Reshaping a minibinder for a MarR family regulator

The target is a DNA-binding MarR family transcriptional regulator from Pseudomonadota, or possibly one domain of it.

Target sequence: MQNKVDLVNQVDDTAEQIFESIHTLMHQYRALQFAAIRADELGLTHMEGKVLGYFSRHPGASQSDLAQHSGRDKAQLTRLIARLKEAGLLQAHADARDRRTVRLTLTAEGEALHDTLRQQGRQLAAKAMGGIAAAQRRELLQLLQQVKCNLDQPD

Starting binder sequence: ETLEELEAQMTPKERRRMRIMRFVFEALYKRGKLSLDKLPFSPEQMEEIMQNPRMARYFQRMLKKFFQ

Folding the sequences together gives this model.
């Protein structure tokens, strides 16, 4: 009985191991990034940092756009957005054509905080690539892009 | 009064708001991007800060720190 479950896990686990490794790496990366700016002293969470990044790339997006992009619980996102607005990092605007739609942008403070996190991220990425040749880095990137392309395929 | 002493008089919400502001000012200052005529605030944010005596006092002390 034990062997049947173990066998299934062993046979097809390389792809799952890669995804588990990506998850673990991103968690570690963000923890180090946040520690470098002492994010605990600011009360800034990993998810709040991700939300700031989203609106940096998509200024004027709605909360619904974020929910669709992230696939996360709407109530959780509402609370995260409220905390970021309260901290002065996000600002809301009513849509001129549909007043039920709230559009969000980073404040100047939000942009500065996001830029600081991004700079720490670049420093950590350089450290993490230590001992990995440039050709290997390019191949890794190409493989990750292929994985993403496969996930983007409609089925 | 030091910035830490002012923080002690604040609610947790006020403290988080002002600690984040201080962090951002320090980051902009280190990059040479902090100036009095282009502070990183909307008029609405400035009004919110100035209407709260605790936050207004902290903000004025921060300006002294960075522009003295």
């Amino acid at each position: 009985m034990q062997n049947k479950v173990d066998l299934v896990n062993q046979v097809d686990d390389t792809a799952e191991q890669i995804f588990e490794s990506i998850h673990t790496l991103m968690h570690q990366y963000r923890a180090l990034q946040f520690a470098a700016i002492r994010a605990d002293e600011l009360g800034l969470t990993h998810m709040e940092g991700k939300v700031l990044g989203y609106f940096s790339r998509h200024p004027g997006a709605s909360q619904s756009d974020l929910a669709q992009h992230s696939g996360r619980d709407k109530a959780q996102l509402t609370r995260l957005i409220a905390r970021l607005k309260e901290a002065g990092l996000l600002q809301a605007h009513a849509d001129a054509r549909d007043r039920r739609t709230v559009r969000l942008t980073l404040t100047a403070e939000g942009e500065a905080l996001h830029d600081t996190l991004r700079q720490q991220g670049r420093q950590l990425a350089a450290k993490a690539m230590g001992g990995i040749a440039a050709a290997q880095r390019r191949e890794l990137l190409q493989l990750l892009q292929q994985v993403k392309c496969n996930l983007d395929q409609p089925d | 009064e030091t910035l830490e002493e002012l923080e002690a008089q604040m609610t947790p919400k006020e403290r988080r708001r002002m600690r984040i502001m201080r962090f951002v000012f320090e980051a902009l200052y280190k990059r040479g991007k902090l100036s009095l005529d282009k502070l990183p605030f909307s008029p609405e944010q400035m009004e919110e800060i100035m209407q709260n005596p605790r936050m207004a006092r902290y903000f004025q002390r921060m300006l002294k720190k960075f522009f003295q």

Every structure and binding outcome here is a computational prediction, not a laboratory measurement.

Round 1 makes the substitutions R17Q/I20V in the binder. R17 rests against target A87 and G88 and forms a salt bridge with E109, while I20 sits on target L42 and L89. Checked in silico, the pair looks like a major downgrade, and the starting design remains the parent sequence. No reliable bound structure emerges. Lost charge, reduced bulk or both could be responsible.

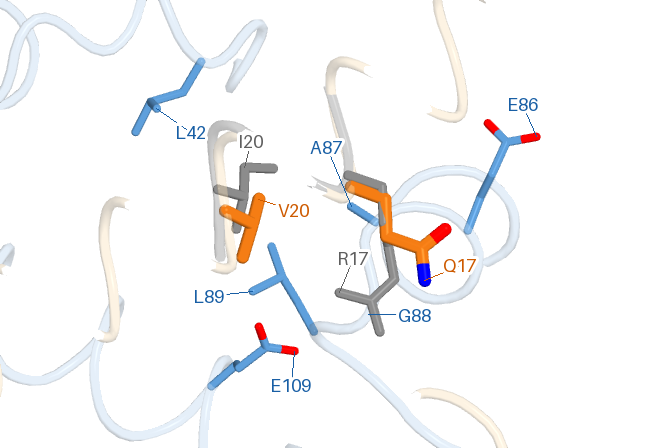
R17Q/I20V overlaid on the parent pose, with old side chains gray, new ones orange, and target residues including L42, A87, L89 and E109 blue. In every panel, a dashed line is a polar contact in that particular model; only those that persist from model to model count as bonds in the text.

Round 2 tries I20M/S42E. I20 touches the two target leucines, whereas S42, in a loop, has no steady partner. The predicted verdict is impaired binding, so the pair is dropped. The variant cannot be placed with confidence, but flexible methionine may fit the leucines less well than branched isoleucine.

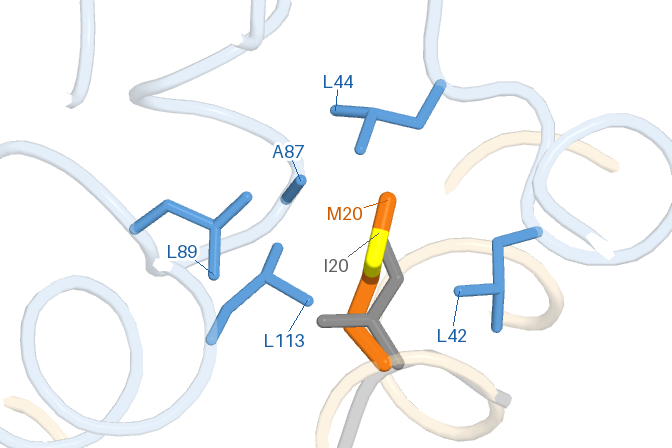
I20M beside target L42, L44 and L89.

Round 3, R17K/R31I, changes the arginine paired with target E109 and another that grazes target D115 and Q119. In simulations, this variant is predicted to bind far less favorably than the parent sequence. Its pose is uncertain. Lysine preserves the positive charge, so arginine's shape may matter, though R31I could also be to blame.

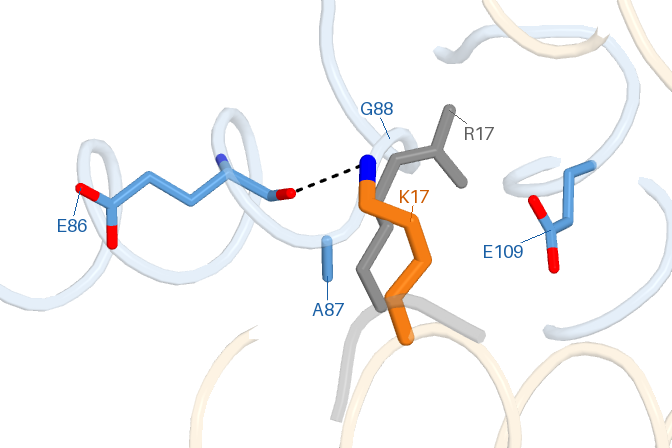
R17K near target A87, G88 and E109.

Round 4 is R16H/S42R. S42 lacks a regular contact, but R16 hydrogen-bonds to the target backbone at L42, G43 and R83 and forms a salt bridge with E48. My read of the prediction: probably a large loss in affinity. There is no dependable pose, but histidine seems too short to maintain that network.

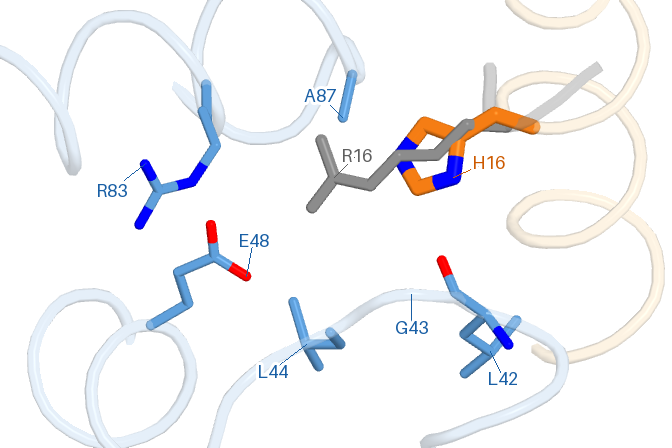
R16H among target L42, G43, E48 and R83.

Round 5, V24I/F41L, replaces two residues that lean on target E109. Computationally, it looks like a wash, and neither is kept. I24 extends to target A112 and L113, while L41 only brushes A108 and E109. Added packing in the helix may offset looser packing in the loop.

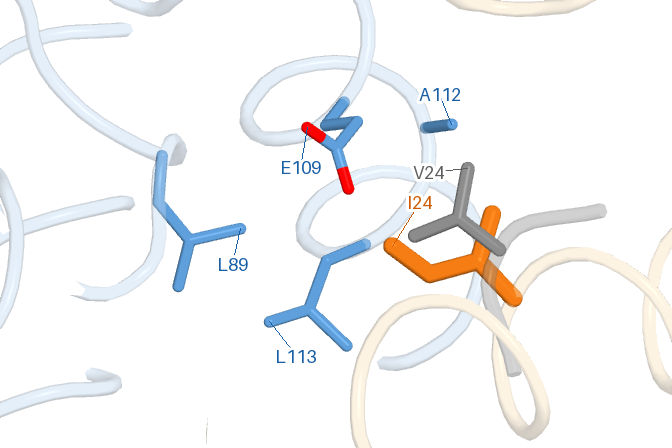
V24I with target E109, A112 and L113.

Round 6 tests R16A/R17V, replacing the arginines paired with target E48 and E109. With both introduced, the computed verdict is severe impairment. No trustworthy complex results, plausibly because small nonpolar side chains cannot supply the hydrogen bonds or salt bridges.

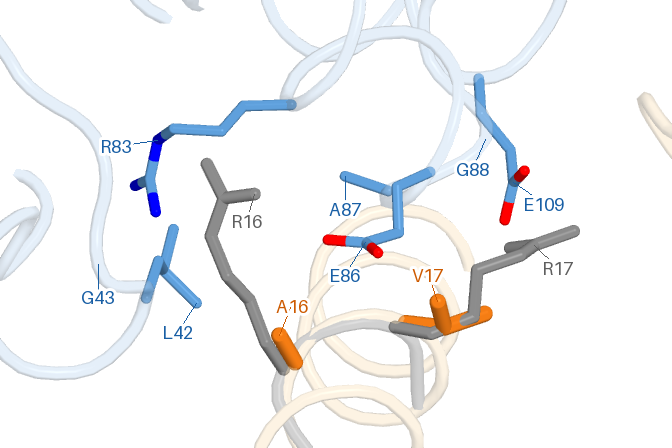
R16A/R17V overlaid on the parent pose, near target G43, R83, A87 and E109.

Round 7 brings R31Q/F41W. R31 skims target D115 and Q119, and F41 lies against target E109. The modelled variant binds about as favorably as the parent sequence, which stays. W41 adds a hydrogen bond to target E109 and Q31 remains peripheral, apparently with little net benefit.

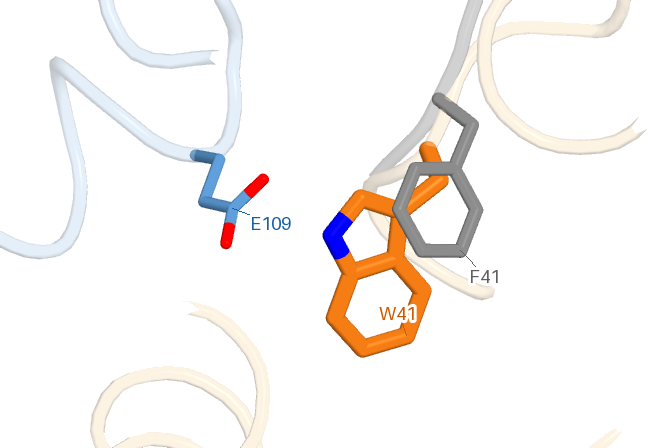
F41W next to target E109.

Round 8 is F23Y/V24I. F23 covers target I37, L42, L113 and T116, and V24 meets target E109. I read the prediction as no real difference in affinity, and the pair is set aside. Y23 keeps the same partners, suggesting either ring fits, while I24 shifts to target A112 and L113.

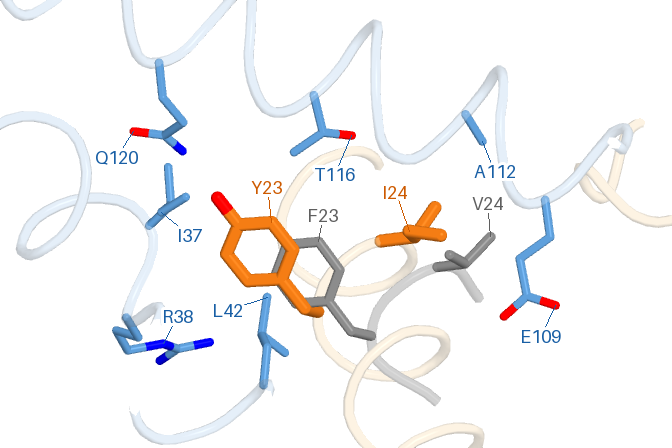
F23Y/V24I against target I37, L42, A112 and T116.

Round 9, I20V/F41I, trims the residue on target L42 and L89 and the loop residue on target E109. In silico, this looks like an upgrade, and it becomes the parent sequence. Both replacements keep the same neighbors, so contacts do not explain the gain. It does point suspicion for round 1 toward R17Q.

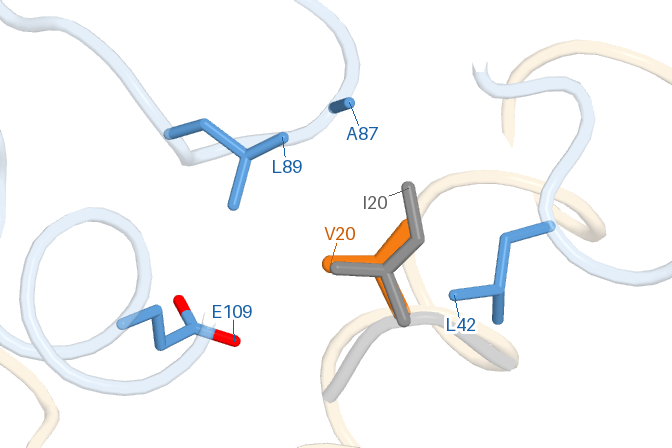
I20V beside target L42 and L89.

Round 10 introduces F23R/L28Y, where F23 covers the target's hydrophobic patch and L28 touches target A112. The predicted verdict is essentially no change, so the pair is not adopted. R23 hydrogen-bonds to the target backbone at I37 and R38 and pairs with E41, while Y28 adds a hydrogen bond to target D115. These gains may be canceled by lost aromatic packing and the loss of R17's salt bridge.

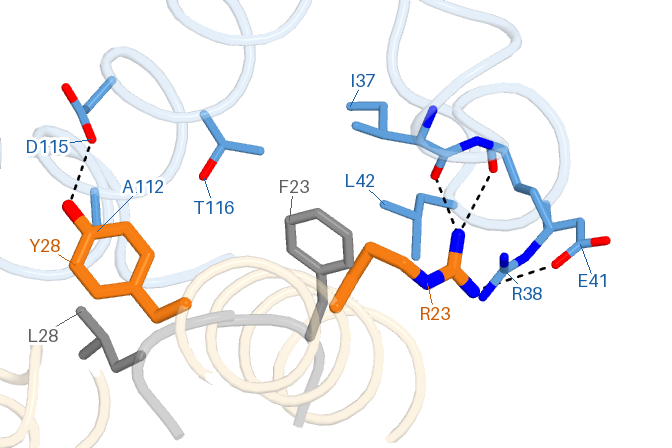
F23R/L28Y with target I37, R38, E41, A112 and D115.

Round 11 tries F23R/Q45S. F23 occupies that same patch, and Q45 lightly touches target G88, T107 and E109. In simulations, the variant is predicted to bind less favorably than the parent sequence. S45 hydrogen-bonds to target E109, but R23 contacts only target D40, so it seems to give up the ring's packing for little return.

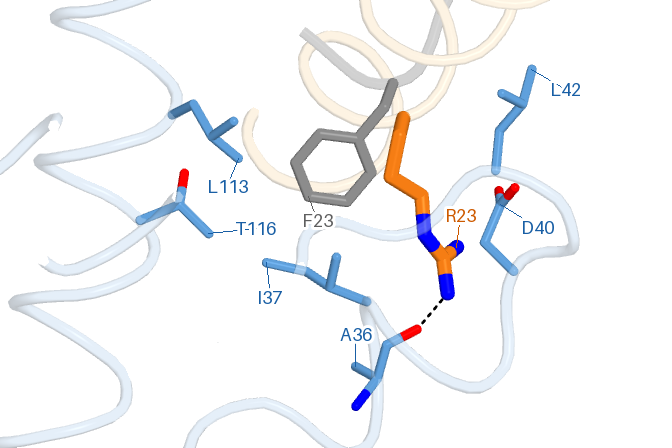
F23R near target I37, D40 and L42.

Round 12, V20I/F23R, alters the residue on target L42 and L89 along with the neighboring ring on the hydrophobic patch. My reading is a large expected loss in affinity. No convincing pose is found. Since the starting design accommodates I20, the arginine is the likelier culprit.

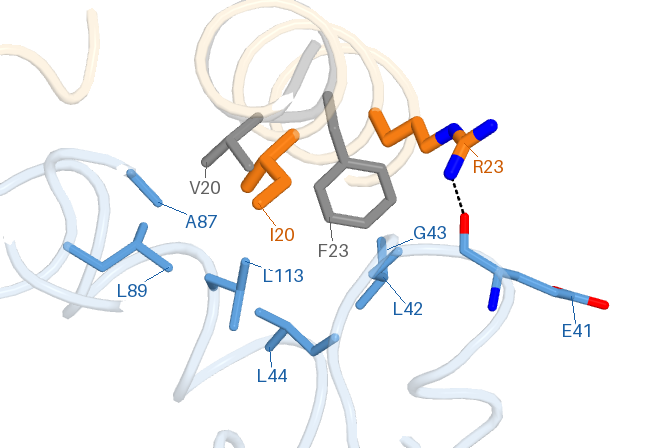
V20I/F23R with target E41, L42 and L89.

Round 13 combines V20I/Q45S, with V20 on the target leucines and Q45 just reaching target G88, T107 and E109. The computational check shows an upgrade, giving a new parent sequence. I20 keeps both leucines and S45 hydrogen-bonds to target E109. Elsewhere, R31 gains a salt bridge to target D115 as R17 loses its own. Serine may let the binder settle differently, but neither substitution is tested alone.

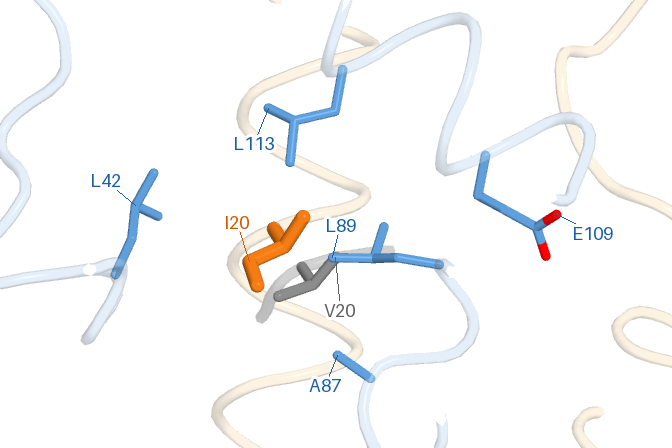
V20I beside target L42, L89 and L113.

Round 14 is R17V/I20M. R17 now rests only on target A87, and I20 on target L42 and L89. If both are introduced, binding is predicted to suffer badly. V17 still touches target A87 and M20 adds target L44, although I41 loses its packing on target E109. These contacts hardly account for so large a drop.

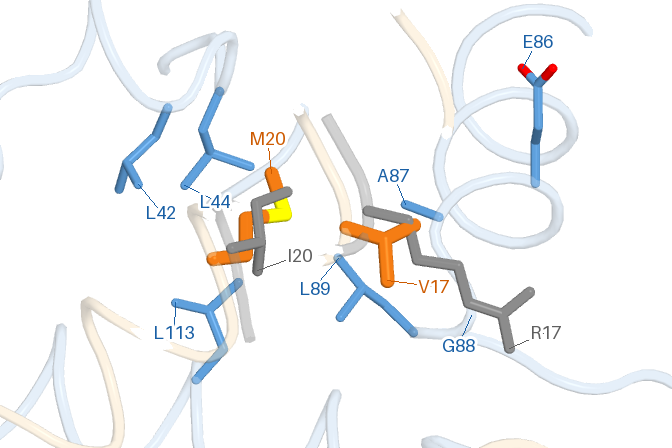
R17V/I20M among target L42, L44, A87 and L89.

Round 15, R17F/V24F, puts rings where R17 meets target A87 and V24 meets target A112 and L113. The modelled variant binds far less favorably than the parent sequence. Those contacts all survive, and F24 adds target E109, leaving the cause unclear. Crowding or the missing positive charge might contribute.

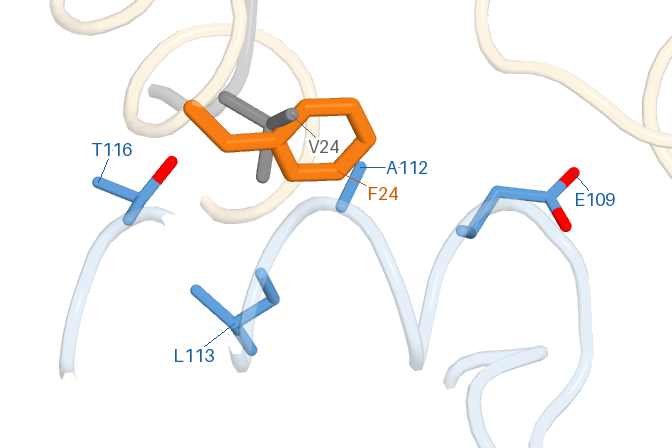
V24F against target E109, A112 and L113.

Round 16 tests R31S/I41Y. R31 pairs with target D115 and lies along Q119, while I41 presses on target E109. My take on the prediction: probably a steep loss in affinity. Neither new residue holds a steady contact, and S42 loses its backbone hydrogen bond to target E109. Serine is probably too short, and tyrosine may sit poorly in the loop.

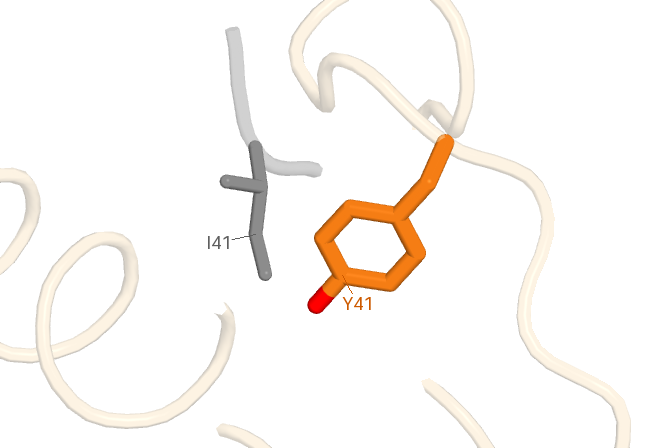
I41Y with the parent binder overlaid on the new pose, and no target residue close enough to draw.

Round 17 returns to F23R/L28Y. F23 still covers target I37, L42, L113 and T116, but L28 now has no steady partner. Checked in silico, it looks like an upgrade and is carried forward. R23 lies against target I37, R38 and L42, hydrogen-bonds to the backbone of the first two, and forms a salt bridge with E41. Y28 touches target A112 and hydrogen-bonds to D115. The same pair is neutral in round 10, so its value appears to depend on I20, S45 or both.

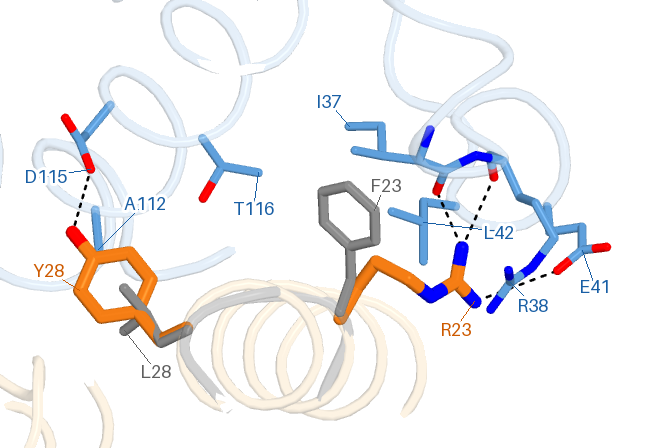
F23R/L28Y beside target I37, R38, E41, A112 and D115.

Round 18, K33G/I41F, changes two loop residues: K33 forms a salt bridge with target D115, and I41 rests on target E109. The computed verdict is severe impairment, so the parent sequence stands. F41 still reaches target E109, but G33 has no steady contact, and R31 also lets go of target D115. Losing both salt bridges, perhaps with a floppier loop, is a plausible cause.

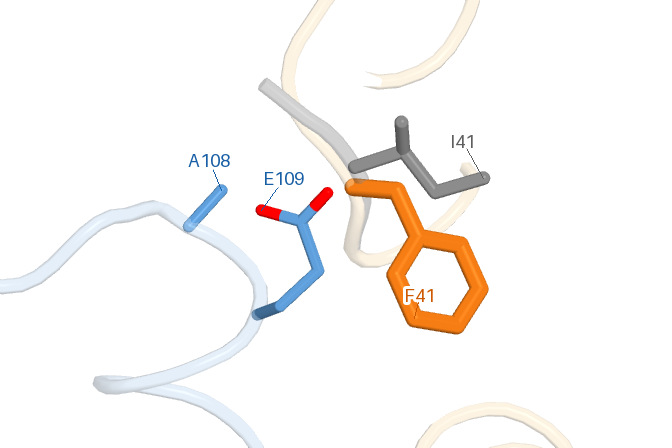
I41F near target A108 and E109.

The best design carries F23R/L28Y/F41I/Q45S relative to the start. It is predicted to bind far better, with a confidently modelled interface.

Final binder sequence: ETLEELEAQMTPKERRRMRIMRRVFEAYYKRGKLSLDKLPISPESMEEIMQNPRMARYFQRMLKKFFQ

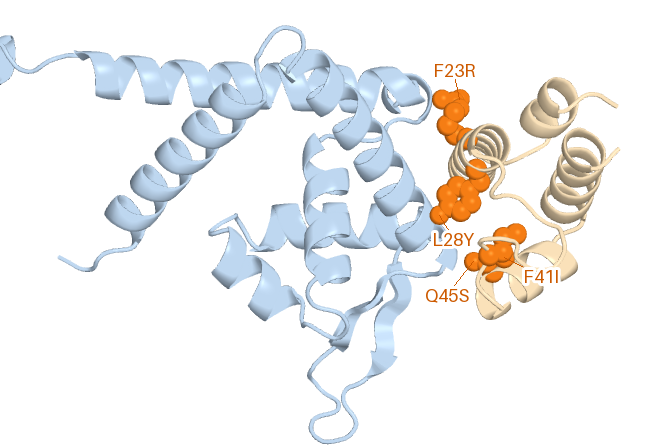
The whole final complex, with the target pale blue, the binder pale orange, and side chains that differ from the start as orange spheres.

For this target, the predictions favor a compact hydrophobic center surrounded by polar contacts. Branched aliphatic residues suit binder positions 20 and 24, facing target L42, L89, A112 and L113. Around them, binder K13 and R16 pair with target E86 and E48, and R16 also grips the target backbone. Binder Y28, R31 and K33 converge on target D115, while binder I41, S42 and S45 offer packing and hydrogen bonds to target E109. Position 23 accepts an aromatic ring, and arginine there comes out ahead only alongside I20, Y28 and S45.

The predictions argue against replacing binder R16 or R17, placing methionine at 20, or removing the positive charges once they engage target D115. Phenylalanine at 24 and tyrosine at 41 also deserve caution. Each warning comes from paired substitutions, so the individual contributions remain uncertain.